Antibody Fv substitutions against a Marinomonas phage tail assembly protein

The target is a phage tail assembly protein from Marinomonas, possibly one domain of it: MSKELLKEKEVALSDGRIVKVRKPKLRDIRIHFSEPNLEERQIAIVGTLAQMTVDELDALDYDDFILLKDTAESFLSSTGAVA

The starting Fv, numbered sequentially along each chain, is: VH: EVKLEESGGGLVQPGGSLKLSCAASGFTFSDYGMSWVRQTPDKRLELVAATYGGSSTTYYPDSVKGRFTISRDRAKNTLYLQMSSLKSEDTAMYYCTRAEGQNPNVFEYWGQGTLVTVSA VL: DIVMTQSQKFMSTSVGDRVTVTCKASQNIYLFLAWYQQKPGQSPKGLIYSASLRFSGVPDRFIGSGSGTDFTLTISNVQSGDLAEYFCQQHYTWPLTFGAGTKLELK

Predicted structure:
């Protein structure tokens, strides 16, 4: 398998949608550091990576939002090694 | 090749109705968000209707809510805009657009447009 | 509604130059910014989304940058075919809104 297959992951939401979540670059995360509200920061990061508006994210079942968030975090499984 | 071809524009009197069509090809029609975006004579762009890929969820701005209806015919790969209670400010070039993915929040491909003129 | 401001209506440039088009949002929109190109007599086409990601087939001389409220589209090595109007659009929240456009002209 090539490295390119890890640049995005597909997520099946409970309503049948297939959402692509792209691998984050540092910029996708770092620009949100000025947002002190953790939930708002997480929403903006997930929206950036999944190409969803904040209105669309707010309308998700919470389990679906968590699935998107966990998918985004799965690209960062080795981030503790970089501390 | 992604192709979007609008039709159904024309001259209509205030209060009238018109149905626009957009024939789509070159992609899996139901997988993509699609929208109607209009360009008024002063070149300003405005989204007037959007529909999601993979669902029947729609969005309308307040300026057209209750007057415009977006729909898909998946068998014909055709997007529609039903317009009613037309006003002079609805005069514009109407573009059919396809998003980058299932959510209709960016407009990657645009058709050639169809002109709607609302004049007494 | 989020107001998108393109303060320059017209910009002049020469073939081979580097030109920067600006766009300002009335509130923080993070990276949720797209750019479109409309050549004279043609429909718009997508250039950039998420502030810096190029749509498929867009040449790499089109460079999107910025975050928060201040965004730029930089066109390096301007070509005669780049004579067009450029619009920004926020995709952060509904209603999705556009800037009024910046028209790029050759000297």
């Amino acid at each position: 398998m090539s490295k390119e297959l890890l640049k995005e992951k597909e997520v099946a939401l409970s309503d049948g949608r297939i959402v692509k979540v792209r691998k984050p670059k540092l910029r996708d995360i770092r620009i949100h550091f000025s947002e002190p509200n953790l939930e708002e920061r997480q929403i903006a990061i997930v929206g950036t990576l999944a190409q969803m508006t904040v209105d669309e994210l707010d309308a998700l079942d919470y389990d679906d939002f968590i699935l998107l968030k966990d998918t985004a975090e799965s690209f960062l499984s080795s981030t503790g090694a970089v501390a | 090749e992604v192709k979007l071809e609008e039709s159904g524009g024309g001259l209509v009197q205030p209060g009238g109705s018109l149905k626009l069509s957009c024939a789509a090809s070159g992609f899996t029609f139901s997988d993509y968000g699609m929208s109607w975006v209009r360009q008024t004579p002063d070149k300003r762009l405005e989204l007037v209707a959007a529909t999601y890929g993979g669902s029947s969820t729609t969005y309308y701005p307040d300026s057209v809510k209750g007057r415009f209806t977006i729909s898909r015919d998946r068998a014909k790969n055709t997007l529609y805009l039903q317009m009613s209670s037309l006003k002079s400010e609805d005069t514009a070039m109407y573009y059919c657009t396809r998003a980058e993915g299932q959510n209709p929040n960016v407009f990657e491909y645009w058709g050639q447009g169809t002109l709607v003129t609302v004049s007494a | 509604d989020i107001v998108m401001t393109q303060s320059q209506k017209f910009m002049s440039t020469s073939v081979g130059d580097r030109v920067t088009v600006t766009c300002k949002a009335s509130q923080n929109i993070y990276l949720f910014l797209a750019w479109y190109q409309q050549k004279p007599g043609q429909s718009p086409k997508g250039l950039i989304y998420s502030a810096s990601l190029r749509f498929s087939g867009v040449p790499d001389r089109f460079i999107g940058s910025g975050s928060g409220t201040d965004f730029t589209l930089t066109i390096s090595n301007v070509q005669s075919g780049d004579l067009a109007e450029y619009f920004c659009q926020q995709h952060y929240t509904w209603p999705l809104t556009f800037g009024a456009g910046t028209k790029l002209e050759l000297k």

All structures and binding outcomes here are computed predictions, and none has been measured experimentally.

1. The first variant combines heavy p.Gly54Asp + light p.Tyr49Leu. The starting design cannot be placed reliably on the target, so the original residues' contacts are unknown. The variant scores below the start. Its placement is also uncertain, leaving no structural explanation.

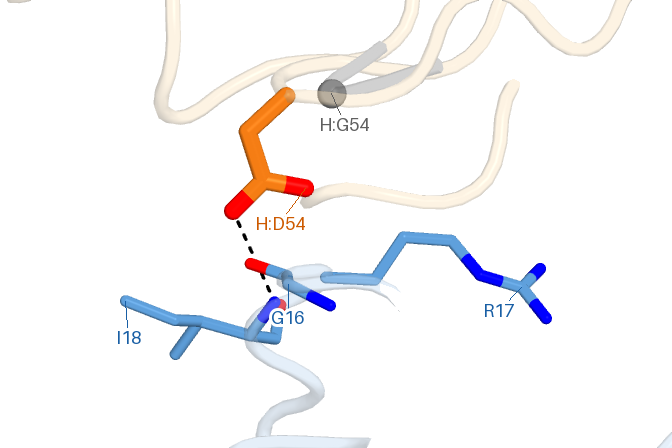
Heavy p.Gly54Asp near target Gly16, Arg17 and Ile18, with the old residue gray, the new one orange and the target blue. Dashes in these pictures mark polar contacts in a single prediction; some don't hold up in repeat predictions, and the text doesn't count them.

2. Light p.Phe32Val shrinks a CDR-L1 aromatic residue with no established partner. Predicted affinity is lower than for the start, and the binding mode remains unresolved.

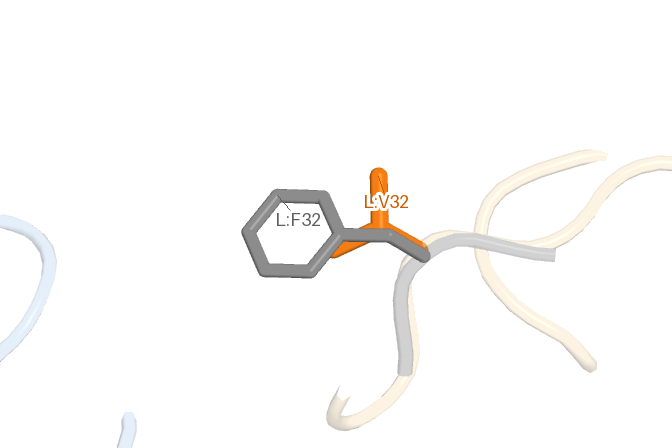
Light p.Phe32Val, with the old binder superimposed on the new pose and no target residue close enough to draw.

3. Light p.Tyr92His puts a smaller, more polar ring in CDR-L3, where the tyrosine's contacts are unknown. It comes out behind the start, in a model too uncertain to say why.

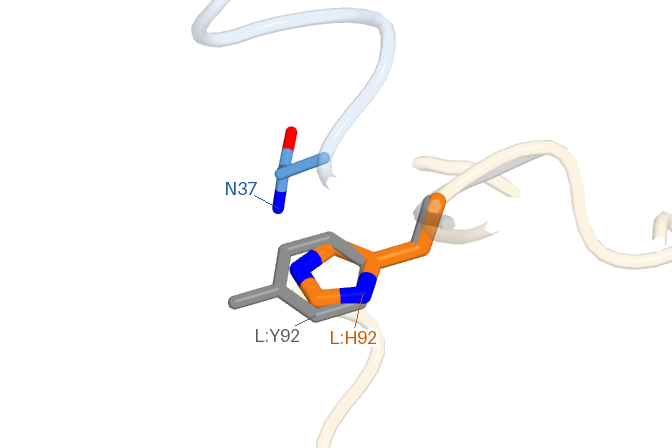
Light p.Tyr92His near target Asn37, with the old binder superimposed on the new pose.

4. Heavy p.Asn105Ser shortens a polar CDR-H3 residue whose partners are undefined. This variant scores below the start and has no dependable orientation to interpret.

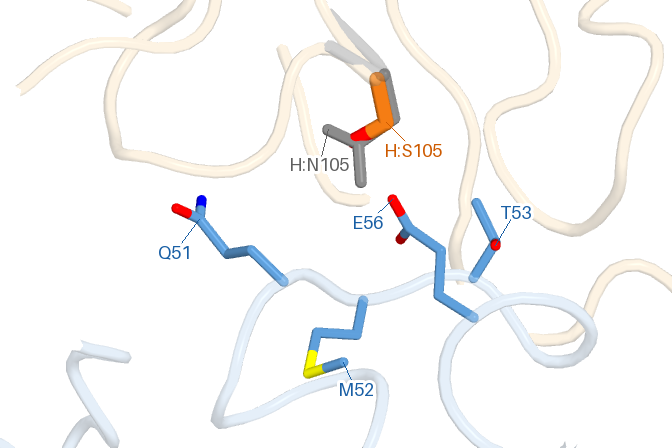
Heavy p.Asn105Ser near target Gln51, Met52, Thr53 and Glu56.

5. Heavy p.Thr57Glu + p.Pro104Arg alters CDR-H2 and CDR-H3 positions without known contacts. The pair comes out ahead in the prediction and becomes the best design so far. Heavy Arg104 forms a salt bridge with target Glu56, while heavy Glu57 lies near the similarly charged target Asp15. The bridge, or release from proline's backbone constraint, may outweigh that repulsion.

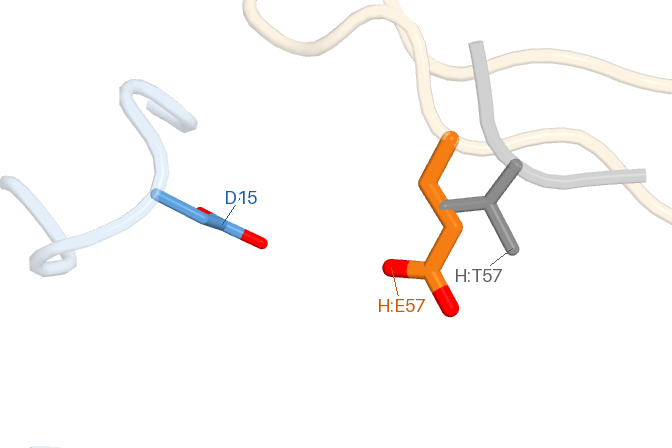
Heavy p.Thr57Glu beside target Asp15.

6. Next comes heavy p.Tyr52Asp + heavy p.Arg104Glu + light p.Leu31Gly. Heavy Tyr52 rests against and hydrogen-bonds to target Arg17 and Glu56, heavy Arg104 pairs with that glutamate, and light Leu31 contacts target Arg27 and Ile31. Predicted affinity is far lower than for the best design so far, and placement becomes unreliable. Lost packing and two new acids facing target Glu56 could both contribute.

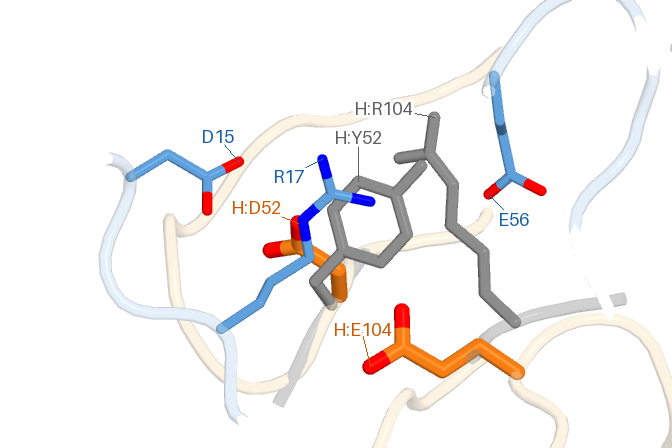
Heavy p.Tyr52Asp + p.Arg104Glu, overlaid on the earlier pose, with target Asp15, Arg17 and Glu56.

7. Heavy p.Gly33Ala + p.Glu57Ser + p.Arg104Pro replaces a glycine without stable contacts, the acid near target Asp15 and the arginine bridging to target Glu56. The variant scores below the best design so far and has no clear orientation. Restoring proline may constrain CDR-H3 unfavorably, although its effect is not isolated.

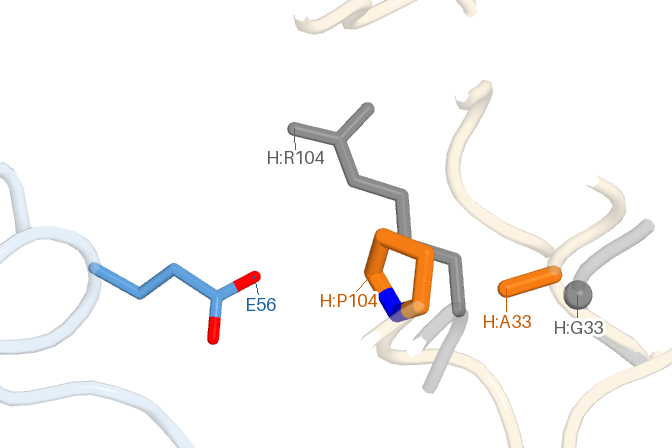
Heavy p.Arg104Pro + p.Gly33Ala with target Glu56.

8. Light p.Ser52Asp changes a CDR-L2 serine that hydrogen-bonds to target Arg27. Predicted affinity is higher, and the substitution is kept. The aspartate forms a salt bridge with the same arginine. This charge pairing probably outweighs the loss of heavy Ser55's contact with target Asp15 and of a hydrogen bond from heavy Asn105 to target Gln51.

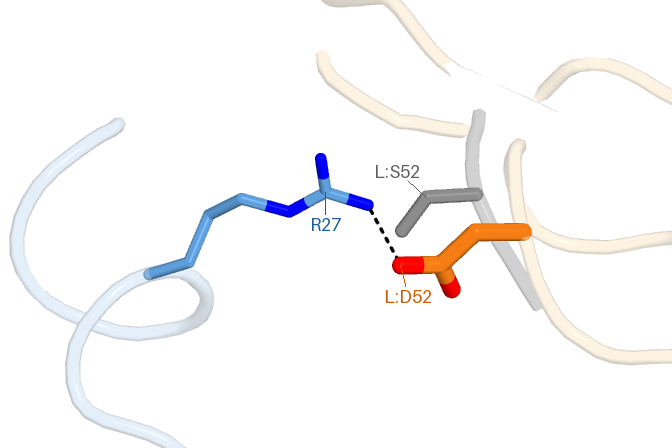
Light p.Ser52Asp beside target Arg27.

9. Heavy p.Glu57Asp + p.Arg104Ser shortens the acid near target Asp15 and removes an arginine that now only grazes target Glu56. The variant scores about level with the best design so far and is not adopted. Both replacements keep much the same contacts, while neighboring hydrogen bonds rearrange. Arginine therefore seems dispensable here at this stage.

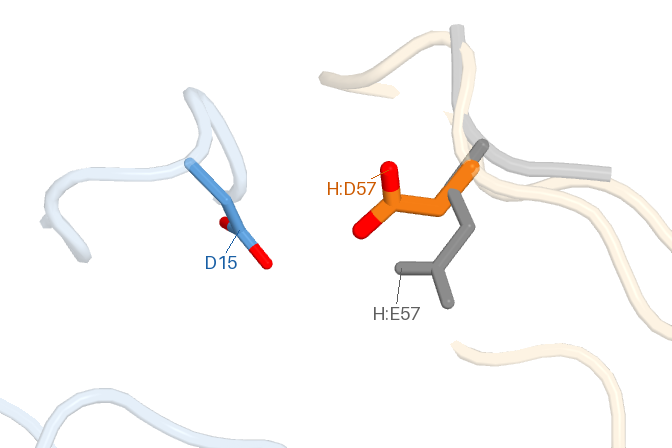
Heavy p.Glu57Asp beside target Asp15.

10. In heavy p.Tyr52Ile + heavy p.Glu100Leu + light p.Leu96Ile, the outgoing tyrosine bonds to target Arg17 and Glu56, while the other two residues brush target Lys20 and Thr53, respectively. The variant comes out behind in the prediction. None of the replacements makes a lasting contact, and the Fv shifts, losing heavy Asn105's hydrogen bonds. Aliphatic side chains may suit this polar surface poorly.

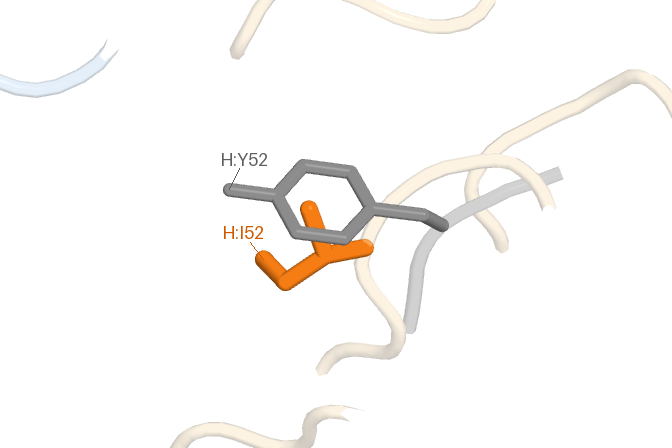
Heavy p.Tyr52Ile, with the old binder superimposed on the new pose and no target residue within drawing range.

11. Light p.Ser50Gln + p.Trp94Arg replaces a serine that scarcely reaches target Arg22, Arg27 and Gln51, and a tryptophan lying against target Thr53, Asp55 and Glu56. The pair scores above the best design so far and is carried forward. Light Gln50 hydrogen-bonds to target Arg22 and the Thr48 backbone. Light Arg94 retains a backbone hydrogen bond to target Asp55 and adds a salt bridge to Glu56. Longer reach and complementary charge may both help.

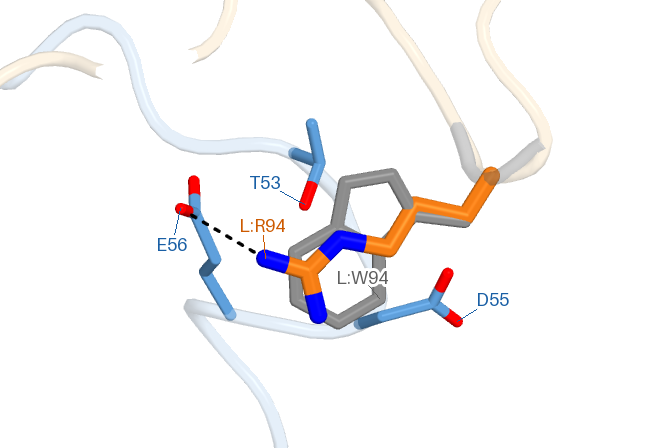
Light p.Trp94Arg with target Thr53, Asp55 and Glu56.

12. Heavy p.Gly53Asp + p.Gln102Tyr changes a glycine with no stable partner and a glutamine resting on target Ile18. Predicted affinity is lower. Heavy Tyr102 hydrogen-bonds to target Glu10 and contacts Ile18 and Lys20, while heavy Asp53 skims target Arg17. The cost may lie elsewhere: heavy Tyr52 loses its hydrogen bonds, and heavy Arg104 approaches the positively charged target Arg17.

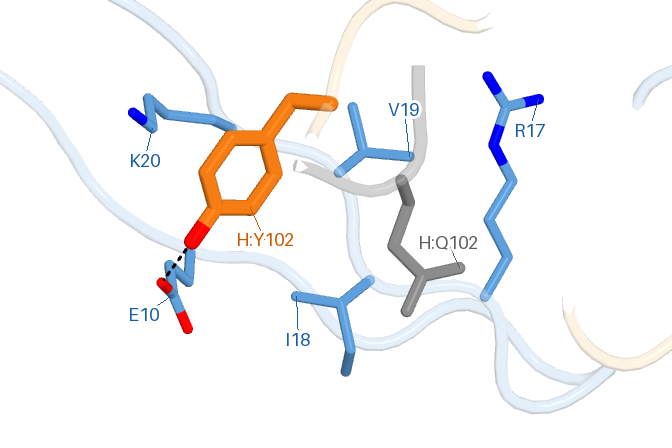
Heavy p.Gln102Tyr with target Glu10, Ile18 and Lys20.

13. Light p.Asp52Glu + p.Tyr92Ser + p.Thr93Ile alters the partner of target Arg27, a ring lying against target Val54 and a threonine at the edge of target residues 53 to 55. The variant scores far below the best design so far. The salt bridge survives, and light Ser92 keeps the backbone hydrogen bond to target Val54 but no longer covers it. Lost packing there and at light Leu31 and Phe32 plausibly contributes.

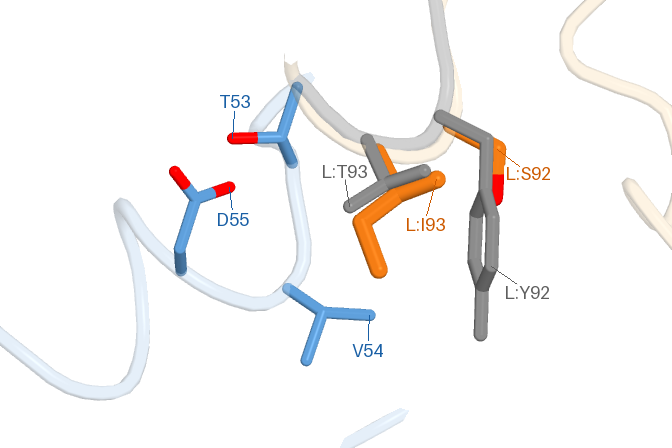
Light p.Tyr92Ser + p.Thr93Ile with target Thr53, Val54 and Asp55.

14. Light p.Phe32His exchanges a ring that sits against target Thr48 and Gln51. It comes out ahead in the prediction and is retained. The histidine hydrogen-bonds to target Thr48, suggesting that a polar ring suits this spot; the valine tried earlier offers neither ring nor polarity. New hydrogen bonds also link heavy Gln102 to the target Ile18 backbone and light Thr93 to target Asp55.

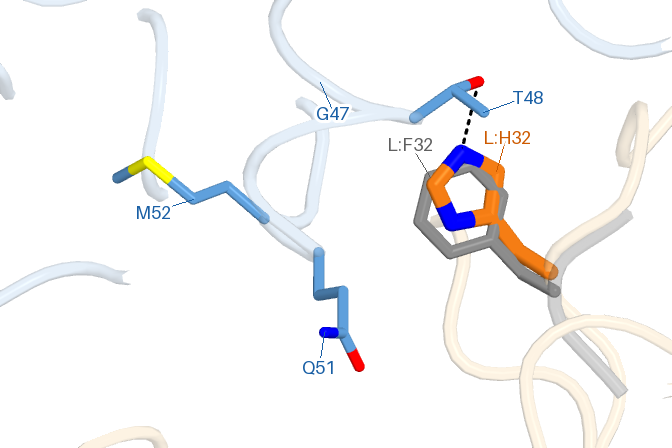
Light p.Phe32His with target Gly47, Thr48, Gln51 and Met52.

15. Heavy p.Glu100Gly + p.Gln102Tyr replaces a glutamate in marginal contact with target Lys20 and Gln51, and the glutamine bonded to target Ile18. Predicted affinity is far lower, and the Fv can no longer be placed with confidence. Glycine may loosen CDR-H3 just as the glutamine's anchor is removed.

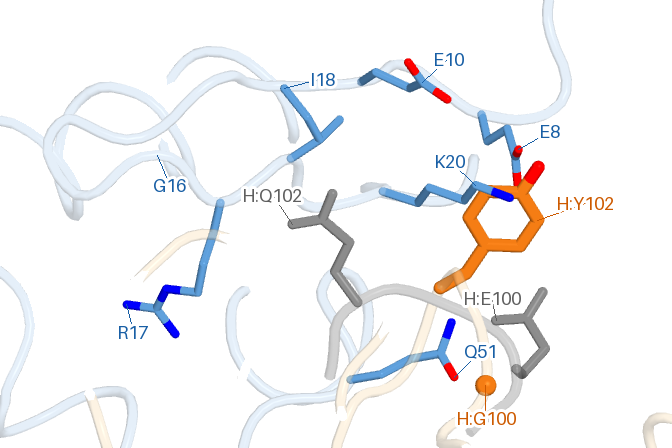
Heavy p.Gln102Tyr + p.Glu100Gly, overlaid on the earlier pose, with target Glu10, Ile18, Lys20 and Gln51.

16. Heavy p.Glu100Ser + light p.Tyr92His changes the same glutamate and the tyrosine against target Val54. The variant scores below the best design so far. Light His92 preserves the packing and backbone bond, and heavy Ser100 grazes target Gln51, but heavy Gln102 loses its bond to target Ile18. The glutamate may support its loop indirectly.

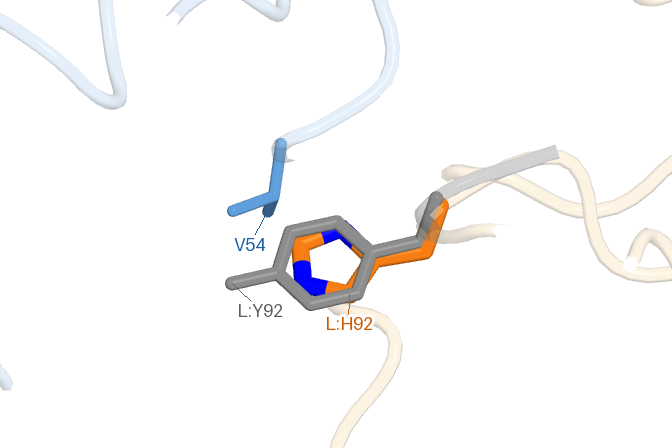
Light p.Tyr92His beside target Val54.

17. Heavy p.Gln102Tyr + light p.Leu53Asp replaces the glutamine bonded to target Ile18 and a leucine leaning on target Arg22. The pair comes out behind in the prediction. Heavy Tyr102 contacts that isoleucine without a hydrogen bond. Light Asp53 gains a salt bridge to target Arg22, but light Gln50 loses its bond there, suggesting that they compete.

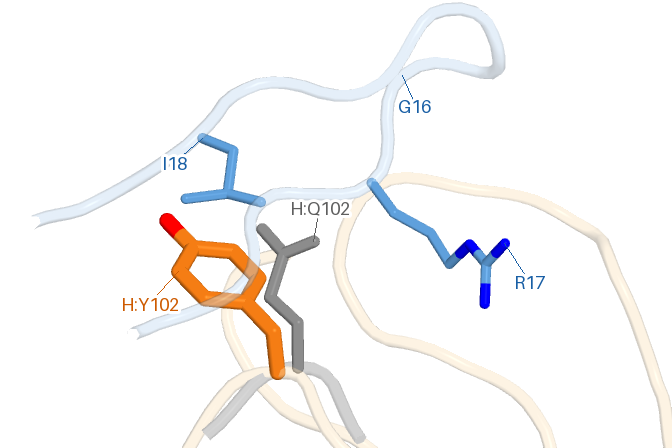
Heavy p.Gln102Tyr with target Gly16, Arg17 and Ile18.

18. Heavy p.Gly53Asp + heavy p.Gln102Tyr + light p.Thr93Ser changes the unengaged glycine, the glutamine bonded to target Ile18 and the threonine bonded to target Asp55. Predicted affinity is higher, and all three are kept. Heavy Tyr102 hydrogen-bonds to target Glu10 and lies against Lys20, and heavy Asn103 gains a bond to target Gln51. The other replacements make little or no contact, and heavy Tyr52 again loses its bonds. Because the heavy pair falls behind in variant 12, light Ser93, light His32 or both may tip the balance, though the contacts do not show how.

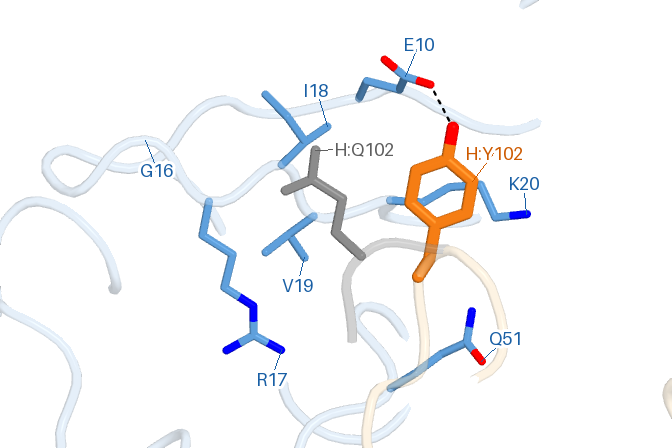
Heavy p.Gln102Tyr with target Glu10, Ile18, Lys20 and Gln51.

Variant 18 is the best overall, with a confidently modelled interface and predicted affinity far above the start. It carries heavy p.Gly53Asp + p.Thr57Glu + p.Gln102Tyr + p.Pro104Arg and light p.Phe32His + p.Ser50Gln + p.Ser52Asp + p.Thr93Ser + p.Trp94Arg.

Its sequence is: VH: EVKLEESGGGLVQPGGSLKLSCAASGFTFSDYGMSWVRQTPDKRLELVAATYDGSSETYYPDSVKGRFTISRDRAKNTLYLQMSSLKSEDTAMYYCTRAEGYNRNVFEYWGQGTLVTVSA VL: DIVMTQSQKFMSTSVGDRVTVTCKASQNIYLHLAWYQQKPGQSPKGLIYQADLRFSGVPDRFIGSGSGTDFTLTISNVQSGDLAEYFCQQHYSRPLTFGAGTKLELK

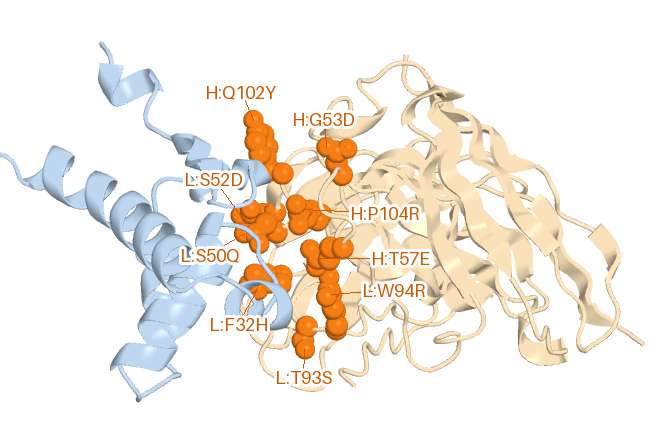
The final complex, with the target pale blue, the binder pale orange and side chains that differ from the start as orange spheres.

On the light chain, the predictions favor aspartate at 52, facing target Arg27, and histidine at 32. Each is supported by a single substitution, although the histidine's hydrogen bond is not evident in the final model. Gln50, reaching target Arg22, and Arg94, beside the acidic target Asp55, are favored as a pair. Bulky side chains supply packing: light Tyr30 and Leu31 around target Ile31, and light Tyr92 against target Val54.

On the heavy chain, the predictions favor hydrogen-bonding residues in CDR-H3: Asn103 for target Gln51, Asn105 for target Glu56 and, depending on the surrounding sequence, Tyr102 for target Glu10. On the less certain evidence of combined substitutions, they disfavor proline or glutamate at heavy 104, replacement of heavy Tyr52 or Glu100, and small residues at light 31 or 92. An added salt bridge need not raise predicted affinity when existing hydrogen bonds are lost alongside it.